The target is the probable chemoreceptor glutamine deamidase CheD 3 from Geobacter sulfurreducens.

Target sequence: MSRIVSVGISEFKIASAPTILMTYGLGSCVGIALHDPVALTGGLAHTLLPAPVRGMDSMVKSAKFTCWAVDLMVEELIKCGCVAERLVAKLAGGATMFEPQHRTTHSGIGERNVTAAKEALERRGIPLVASDTGDDYGRSLEFNTVTGVITVRALQRPIKRM

Starting nanobody, numbered sequentially along the chain: EVQLVESGGGVVQPGGSLRLSCAASGFTFSSTNMYWYRQAAGIERELIASIFIDGGTRYVDSVKGRFTISRDNSENTMYLQMNSLRAEDTGLYYCAKPPRGFVIGSGSSPDSRFVWGQGTLVTVSS

The predicted pose of the binder on its target:
Amino acid sequence: MSRIVSVGISEFKIASAPTILMTYGLGSCVGIALHDPVALTGGLAHTLLPAPVRGMDSMVKSAKFTCWAVDLMVEELIKCGCVAERLVAKLAGGATMFEPQHRTTHSGIGERNVTAAKEALERRGIPLVASDTGDDYGRSLEFNTVTGVITVRALQRPIKRM
Amino acid sequence: EVQLVESGGGVVQPGGSLRLSCAASGFTFSSTNMYWYRQAAGIERELIASIFIDGGTRYVDSVKGRFTISRDNSENTMYLQMNSLRAEDTGLYYCAKPPRGFVIGSGSSPDSRFVWGQGTLVTVSS
Repeated sequence: MSRIVSVGISEFKIASAPTILMTYGLGSCVGIALHDPVALTGGLAHTLLPAPVRGMDSMVKSAKFTCWAVDLMVEELIKCGCVAERLVAKLAGGATMFEPQHRTTHSGIGERNVTAAKEALERRGIPLVASDTGDDYGRSLEFNTVTGVITVRALQRPIKRM
Repeated sequence: EVQLVESGGGVVQPGGSLRLSCAASGFTFSSTNMYWYRQAAGIERELIASIFIDGGTRYVDSVKGRFTISRDNSENTMYLQMNSLRAEDTGLYYCAKPPRGFVIGSGSSPDSRFVWGQGTLVTVSS
């Protein structure tokens, strides 16, 4: 009997087999899945923004910010008996949503979220083994802690399993 | 019902050795990752050694080279061989297994991550 548990905006959850973690509403936000395939344990974060603005560094760190979310999950995964060197990452989201078509954009929030996630993963030495990012449509993400597979759904598009 | 029963604790002098055992029942031991934790007075339990179903082991830096985790799947028992004991090794030692299908959010208690034994006391004193 599989248990499906939601991960809300600006939060993360850690779960072990056979739990399935799910999140909705990945527009310019990113979903970051981390998995230890030996411990059969992983985490899913649904971030909101790439990084805090200057002067907000006195806040309690949370998964609201993509630059912190990976570190927070890794800390909790290690406490659950995961091995940092076994972690692999998968990423979805980071779309360009609701921007005017004629506006010149240097870098949108979606693109910056994806970059922040990749940089955070690289700093931790965690390989990003699959991604479905960018474009202009919203996504949902389902993460199976048994298999490490993520399933990405978007309106009127084929389901991606990776 | 899952049961984890630690034994082998006691009083030793610095430099001494102890071997802890964790007798397990109520689950498929050979397909379960197993862990040793310790708890000093007034602080939270800390993970010190791990043994995985693939045979791999991991240790925190403070016990590397002194402690050895092992398992005997035919006897459903995990062991911790503790050598070169120091005063800072004093504490309650727990074996632990992950509960099936746990979920924790940000800020959840570490104790909810595992099924615990009752603990065995190790005292290292001169």

Every structure and outcome here is a computed prediction, and none has been measured.

Trial 1 makes two binder changes, Y35L in CDR1 and F102L in CDR3. Y35 hydrogen-bonds to the backbone of target G81, while F102 lies against target I14, A15, S16 and C80. Here's the takeaway: predicted binding deteriorates sharply. No reliable pose emerges. Leucine may fill these aromatic sites poorly, but the two effects cannot be separated.

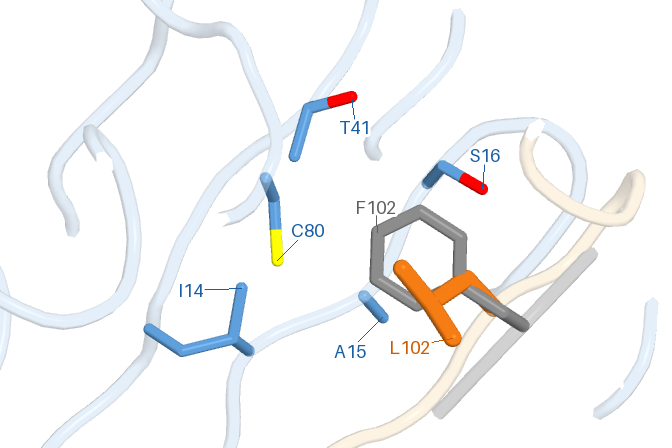
F102L, with the old side chain gray, the new one orange, and target I14, A15, S16, T41 and C80 blue. Each close-up shows one of several predicted models, with close polar atoms joined by dashes; the text counts only contacts that most of the models share.

Trial 2 makes S106A in CDR3, where serine touches target F12. Swapped into the starting design, the change boosts predicted binding. Alanine keeps that contact, and the backbone of binder G101 gains a hydrogen bond to target R3. A methyl group probably suits the aromatic neighbor better than a hydroxyl does. This design becomes the baseline, the best so far.

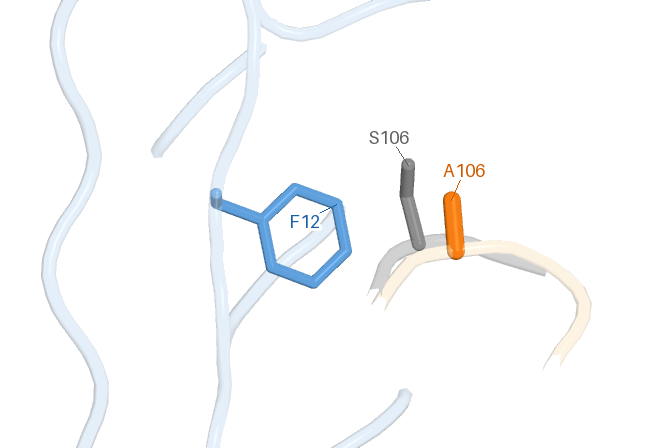
S106A beside target F12.

Trial 3 makes F52V in CDR2, where the ring rests on target V38, V83 and R86. This change tends to worsen modelled binding greatly, leaving no dependable pose. Valine is probably too short to bridge those residues.

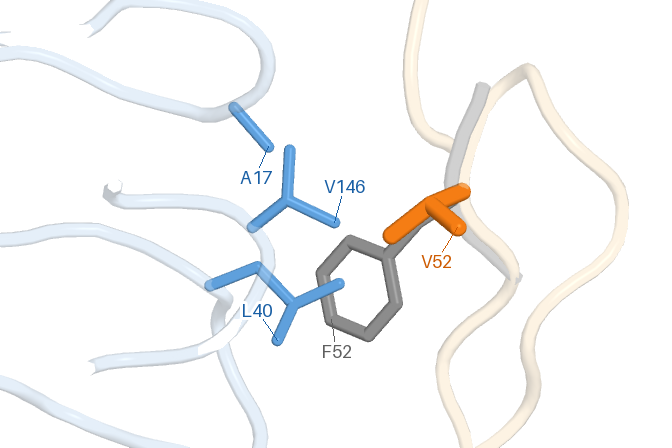
F52V, with the old binder overlaid on the new pose, near target A17, L40 and V146.

Trial 4 makes G101N in CDR3, where the glycine backbone hydrogen-bonds to target R3, A17 and T19. In this binder, G101N sharply reduces predicted binding, and the placement becomes uncertain. A side chain may crowd the target loop or resist a backbone conformation that glycine adopts easily.

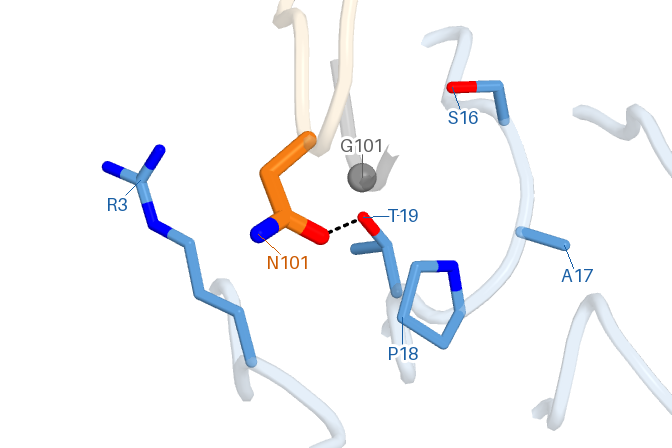
G101N beside target R3 and S16 through T19.

Trial 5 combines I104V and P110I in CDR3. I104 touches target I14 and pairs with its backbone, while P110 has no steady partner. At a glance, the pair seems to help predicted binding. V104 keeps both interactions, I110 meets target K79, and binder R113 gains a hydrogen bond to the backbone of target E76. Isoleucine against lysine's hydrocarbon stem could explain the gain, though neither change is isolated. Both enter the baseline.

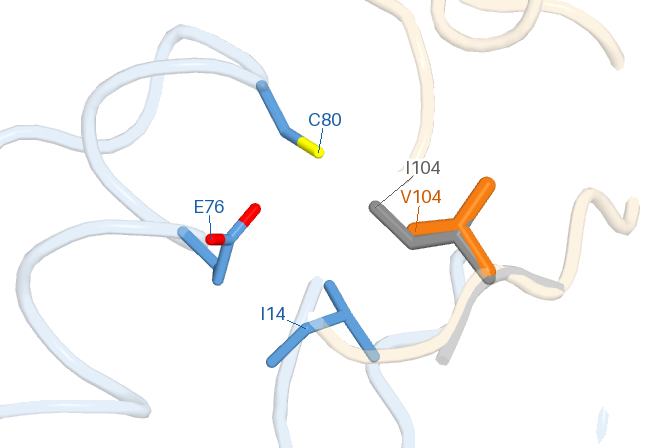
I104V near target I14, E76 and C80.

Trial 6 makes R113K in CDR3. The arginine forms a salt bridge with target E76, hydrogen-bonds to its backbone, and touches target K79 and C80. Relative to the baseline, R113K seems to strongly disfavor modelled complex formation. No convincing pose remains. Since lysine keeps the charge, this helix probably needs arginine's reach or its several hydrogen-bond donors.

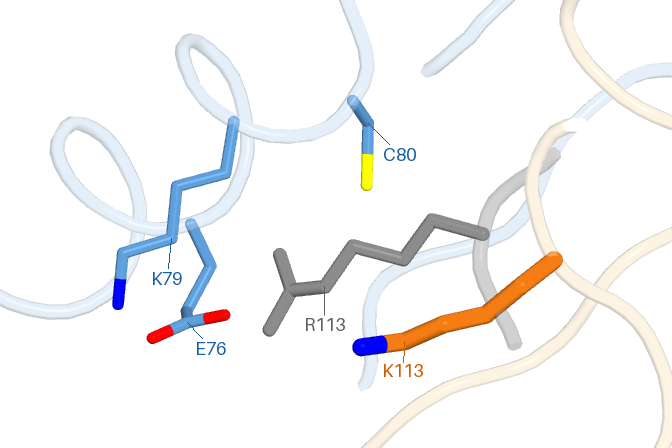
R113K beside target E76, K79 and C80.

Trial 7 combines N33I in CDR1 with F52E. N33 hydrogen-bonds to the backbone of target V38, and F52 covers target V38, V83 and R86. The takeaway is that predicted binding deteriorates severely, with no settled pose. Isoleucine's side chain cannot hydrogen-bond, and glutamate brings charge to a partly nonpolar patch, so either could be responsible.

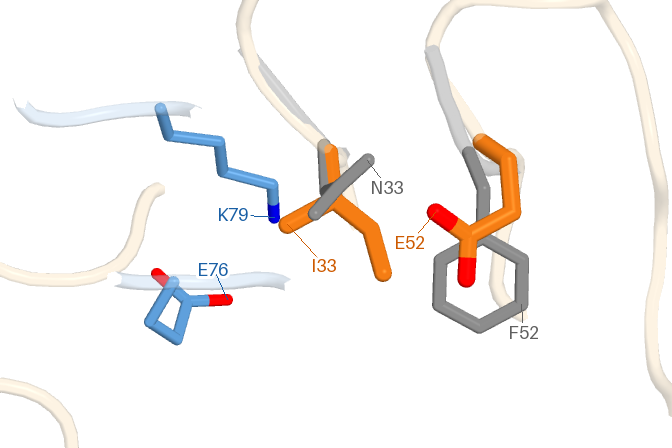
F52E and N33I, with the old binder overlaid on the new pose, near target E76 and K79.

Trial 8 makes G101Y, at the glycine whose backbone bonds to target A17 and T19. Swapped into the baseline, it greatly impairs predicted binding, and the complex is poorly defined. Both a modest amide and a large ring fail here, suggesting a need for glycine's small size or flexibility.

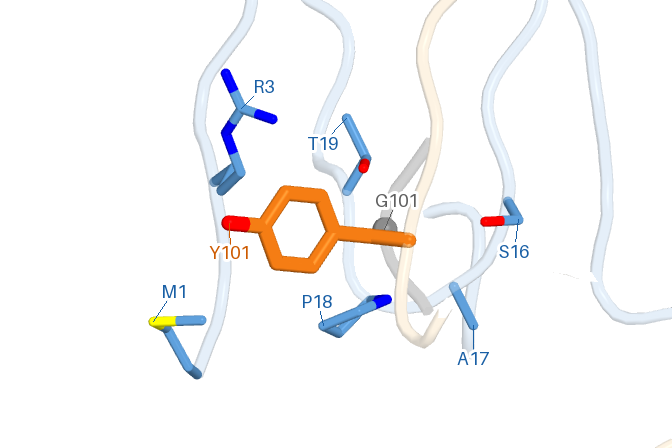
G101Y near target M1, R3 and S16 through T19.

Trial 9 makes P99R in CDR3, where the proline backbone hydrogen-bonds to target S16. This change tends to improve computed binding. The bond persists, while binder V104 stops packing against target I14 and binder R113 against target K79. Arginine adds no contact, so the contacts do not explain the gain. P99R joins the baseline.

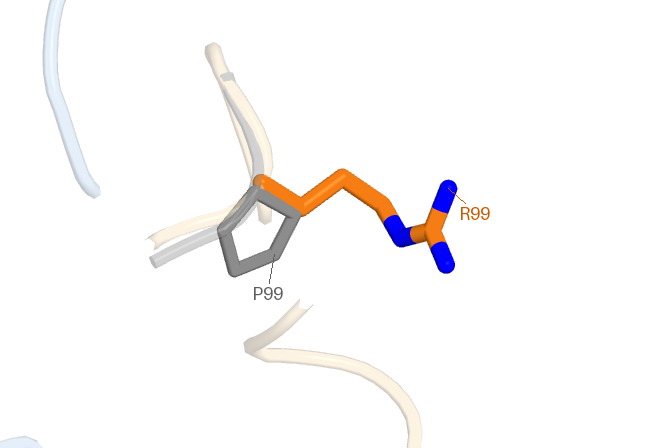
P99R, with no target residue close enough to draw.

Trial 10 pairs N33Y with R58D in CDR2. N33 bonds to the backbone of target V38, and R58 leans on target V83. In this binder, the pair greatly reduces expected binding. Y33 keeps the bond and adds packing, but D58 only grazes target V83 and R86, and binder F52 loses V83. Poorer coverage of that valine may be the cost, though either change could cause it.

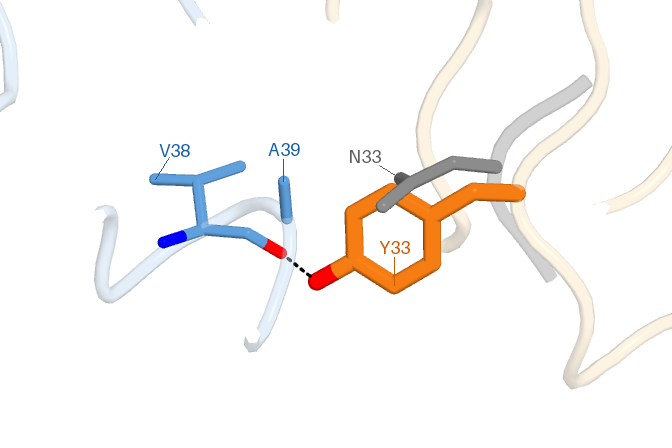
N33Y beside target V38 and A39.

Trial 11 combines P98K and A106Y in CDR3. P98 has no lasting contact, and A106 touches target F12. On a quick pass, the pair seems to help modelled binding. K98 hydrogen-bonds to target T41 and the backbone of target C80, and packs against C80 as binder F102 loses that contact. Y106 spreads across target F12, L72 and E76. Either the new bonds or the wider packing could contribute, and both changes are carried forward.

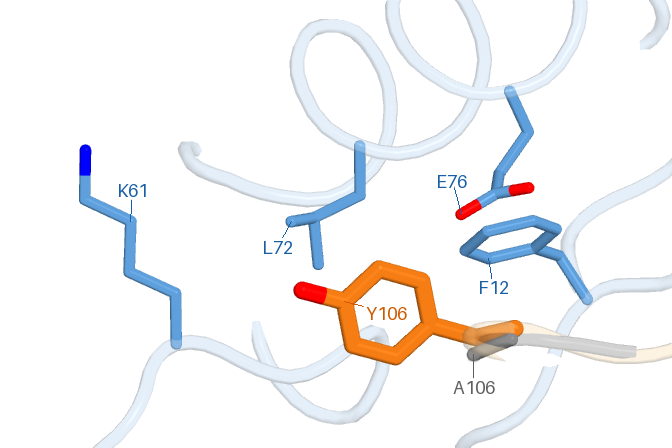
A106Y among target F12, K61, L72 and E76.

Trial 12 makes R58W and R113Y. R58 touches target V83 near the like-charged R86, while R113 holds its salt bridge to target E76. Here's the takeaway: computed binding deteriorates steeply. W58 finds no steady partner. Y113 hydrogen-bonds to E76 and lies against target K79 and C80, but carries no charge. Losing the salt bridge plausibly matters, as may losing the contact at position 58.

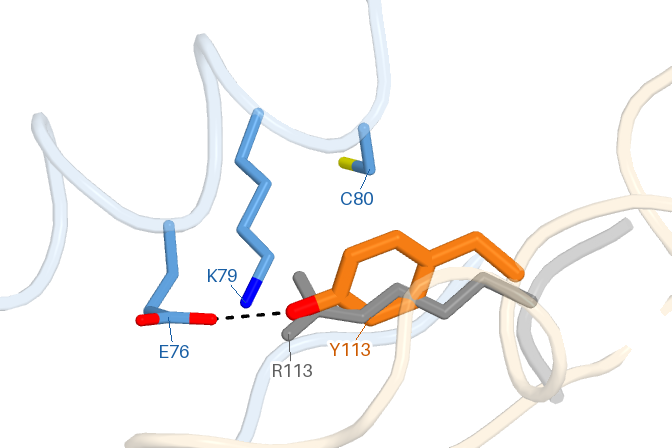
R113Y beside target E76, K79 and C80.

Trial 13 restores two starting residues with R99P and Y106S. The R99 backbone bonds to target S16, and Y106 covers target F12, L72 and E76. Swapped into the baseline, these changes severely impair predicted binding. P99 keeps the bond, while S106 reaches only F12. This fits the earlier gains from replacing each residue, although their shares of the loss are unknown.

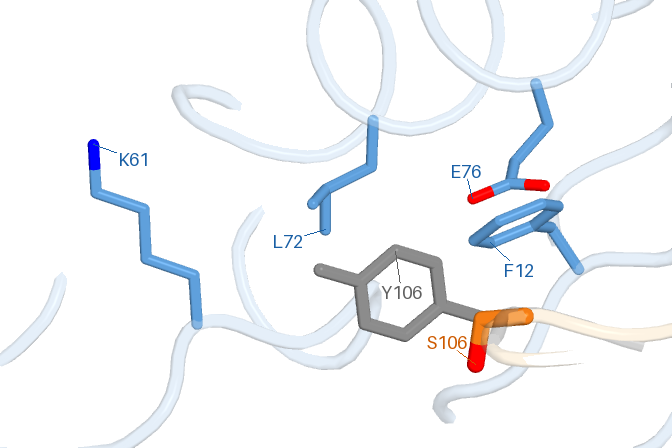
Y106S near target F12, K61, L72 and E76.

Trial 14 makes F102W and V104I along the target strand. F102 lies over target I14 through S16, and the two binder residues pair with the backbones of S16 and I14, respectively. Together the changes tend to worsen modelled binding greatly. W102 adds contacts with target T41 and C80 and another hydrogen bond to S16, and I104 packs against I14. However, binder I110 loses target K79, and binder R113 loses its bond to the target E76 backbone. Extra bulk may push CDR3 off the helix.

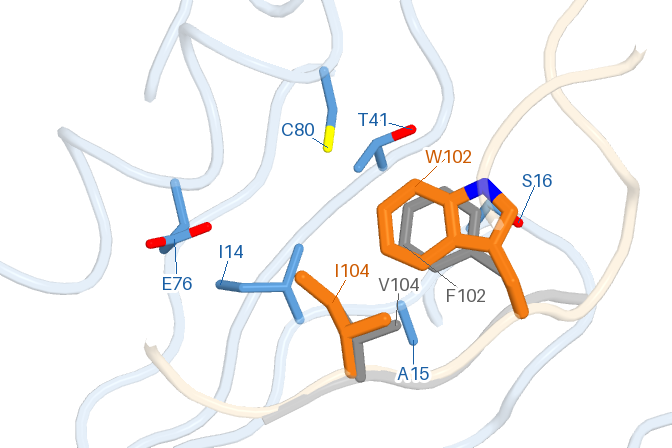
F102W and V104I near target I14 through S16, T41, E76 and C80.

Trial 15 makes V103W and V104F in CDR3. V103 touches target V5, K13 and T19, and V104 pairs with the backbone of target I14. In this binder, the changes sharply reduce predicted binding. W103 trades T19 for target R3 and A15, while F104 reaches target I14, E76 and C80. The same two helix contacts vanish as in trial 14, again suggesting that local packing comes at the expense of the loop's overall fit.

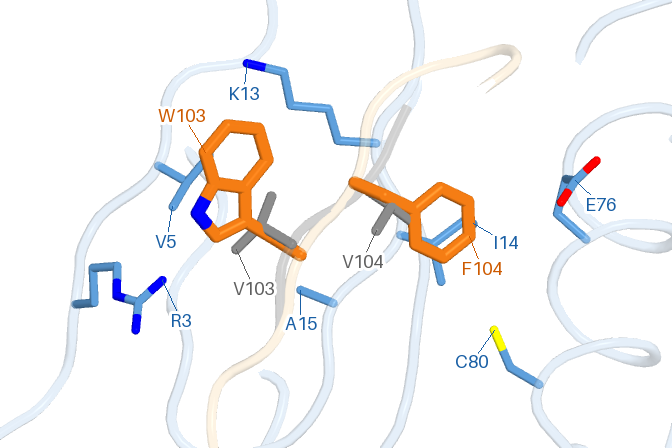
V103W and V104F near target R3, V5, K13 through A15, E76 and C80.

Trial 16 combines Y35T and F52Y. Y35 rests on target G81, and F52 on target V38, V83 and R86. Relative to the baseline, the pair seems to leave predicted complex formation about the same. T35 makes no steady contact, while Y52 keeps the ring's packing and hydrogen-bonds to the G81 backbone. That gain may offset the loss, or both may be minor. Neither change is kept.

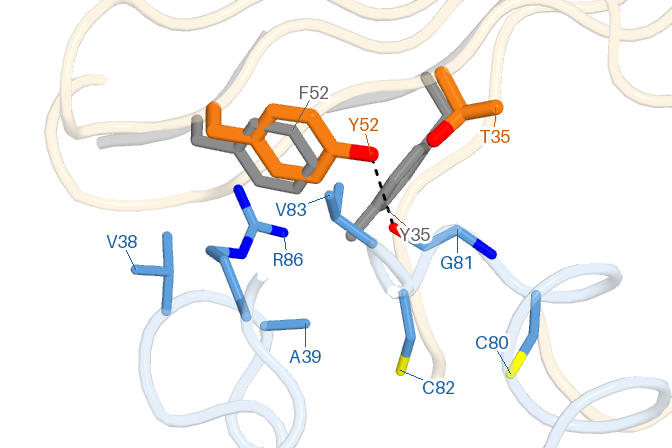
F52Y and Y35T near target V38, G81, V83 and R86.

Trial 17 makes Y106A, removing the ring that covers target F12, L72 and E76. The takeaway is that predicted binding holds roughly steady. A106 touches only F12, so tyrosine's wider packing appears dispensable, which points to P98K as the likelier source of the gain in trial 11. The baseline keeps Y106.

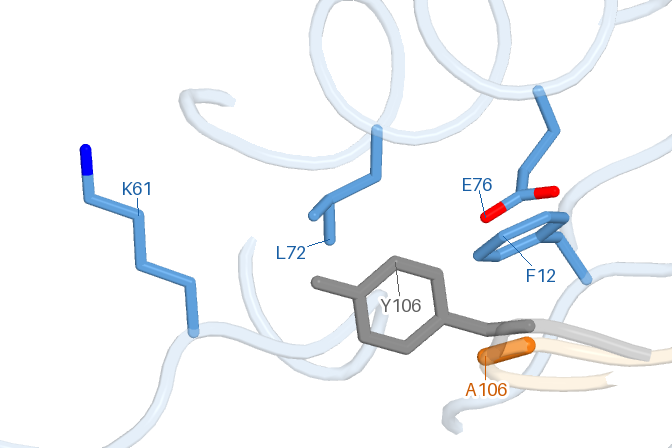
Y106A near target F12, K61, L72 and E76.

The best design overall comes from trial 11. It carries P98K, P99R, I104V, S106Y and P110I, all in CDR3, and is predicted to bind far better than the start, with a confidently modelled interface.

Final sequence: EVQLVESGGGVVQPGGSLRLSCAASGFTFSSTNMYWYRQAAGIERELIASIFIDGGTRYVDSVKGRFTISRDNSENTMYLQMNSLRAEDTGLYYCAKKRRGFVVGYGSSIDSRFVWGQGTLVTVSS

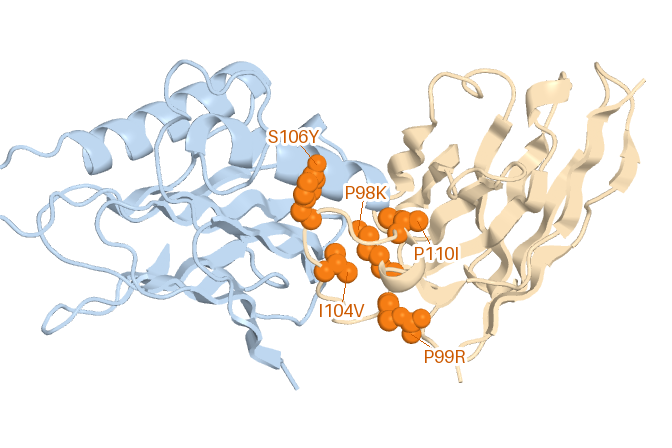
The final complex, with the target pale blue, the binder pale orange, and side chains that differ from the start as orange spheres.

The predictions favor a CDR3 that pairs its backbone with target I14 through A17 while staying against the helix from E76 to C80. Along the strand, that means glycine at binder position 101, phenylalanine at 102 and compact valines at 103 and 104. Toward the helix, they favor binder R113 for target E76, and probably I110 for target K79 and K98 for target T41 and C80. Binder position 106 does better with alanine or tyrosine than with serine, and R99 helps for reasons the contacts do not reveal. Outside CDR3, they favor an aromatic ring at 52 over target V38, V83 and R86, and retaining binder N33 and R58, though these two are tested only in paired changes.

The predictions argue against a side chain at 101, lysine at 113 and a small residue at 52. Paired changes also caution against acidic residues at 52 or 58, losing the charge at 113, and adding bulk at 102 through 104, even when it makes new contacts.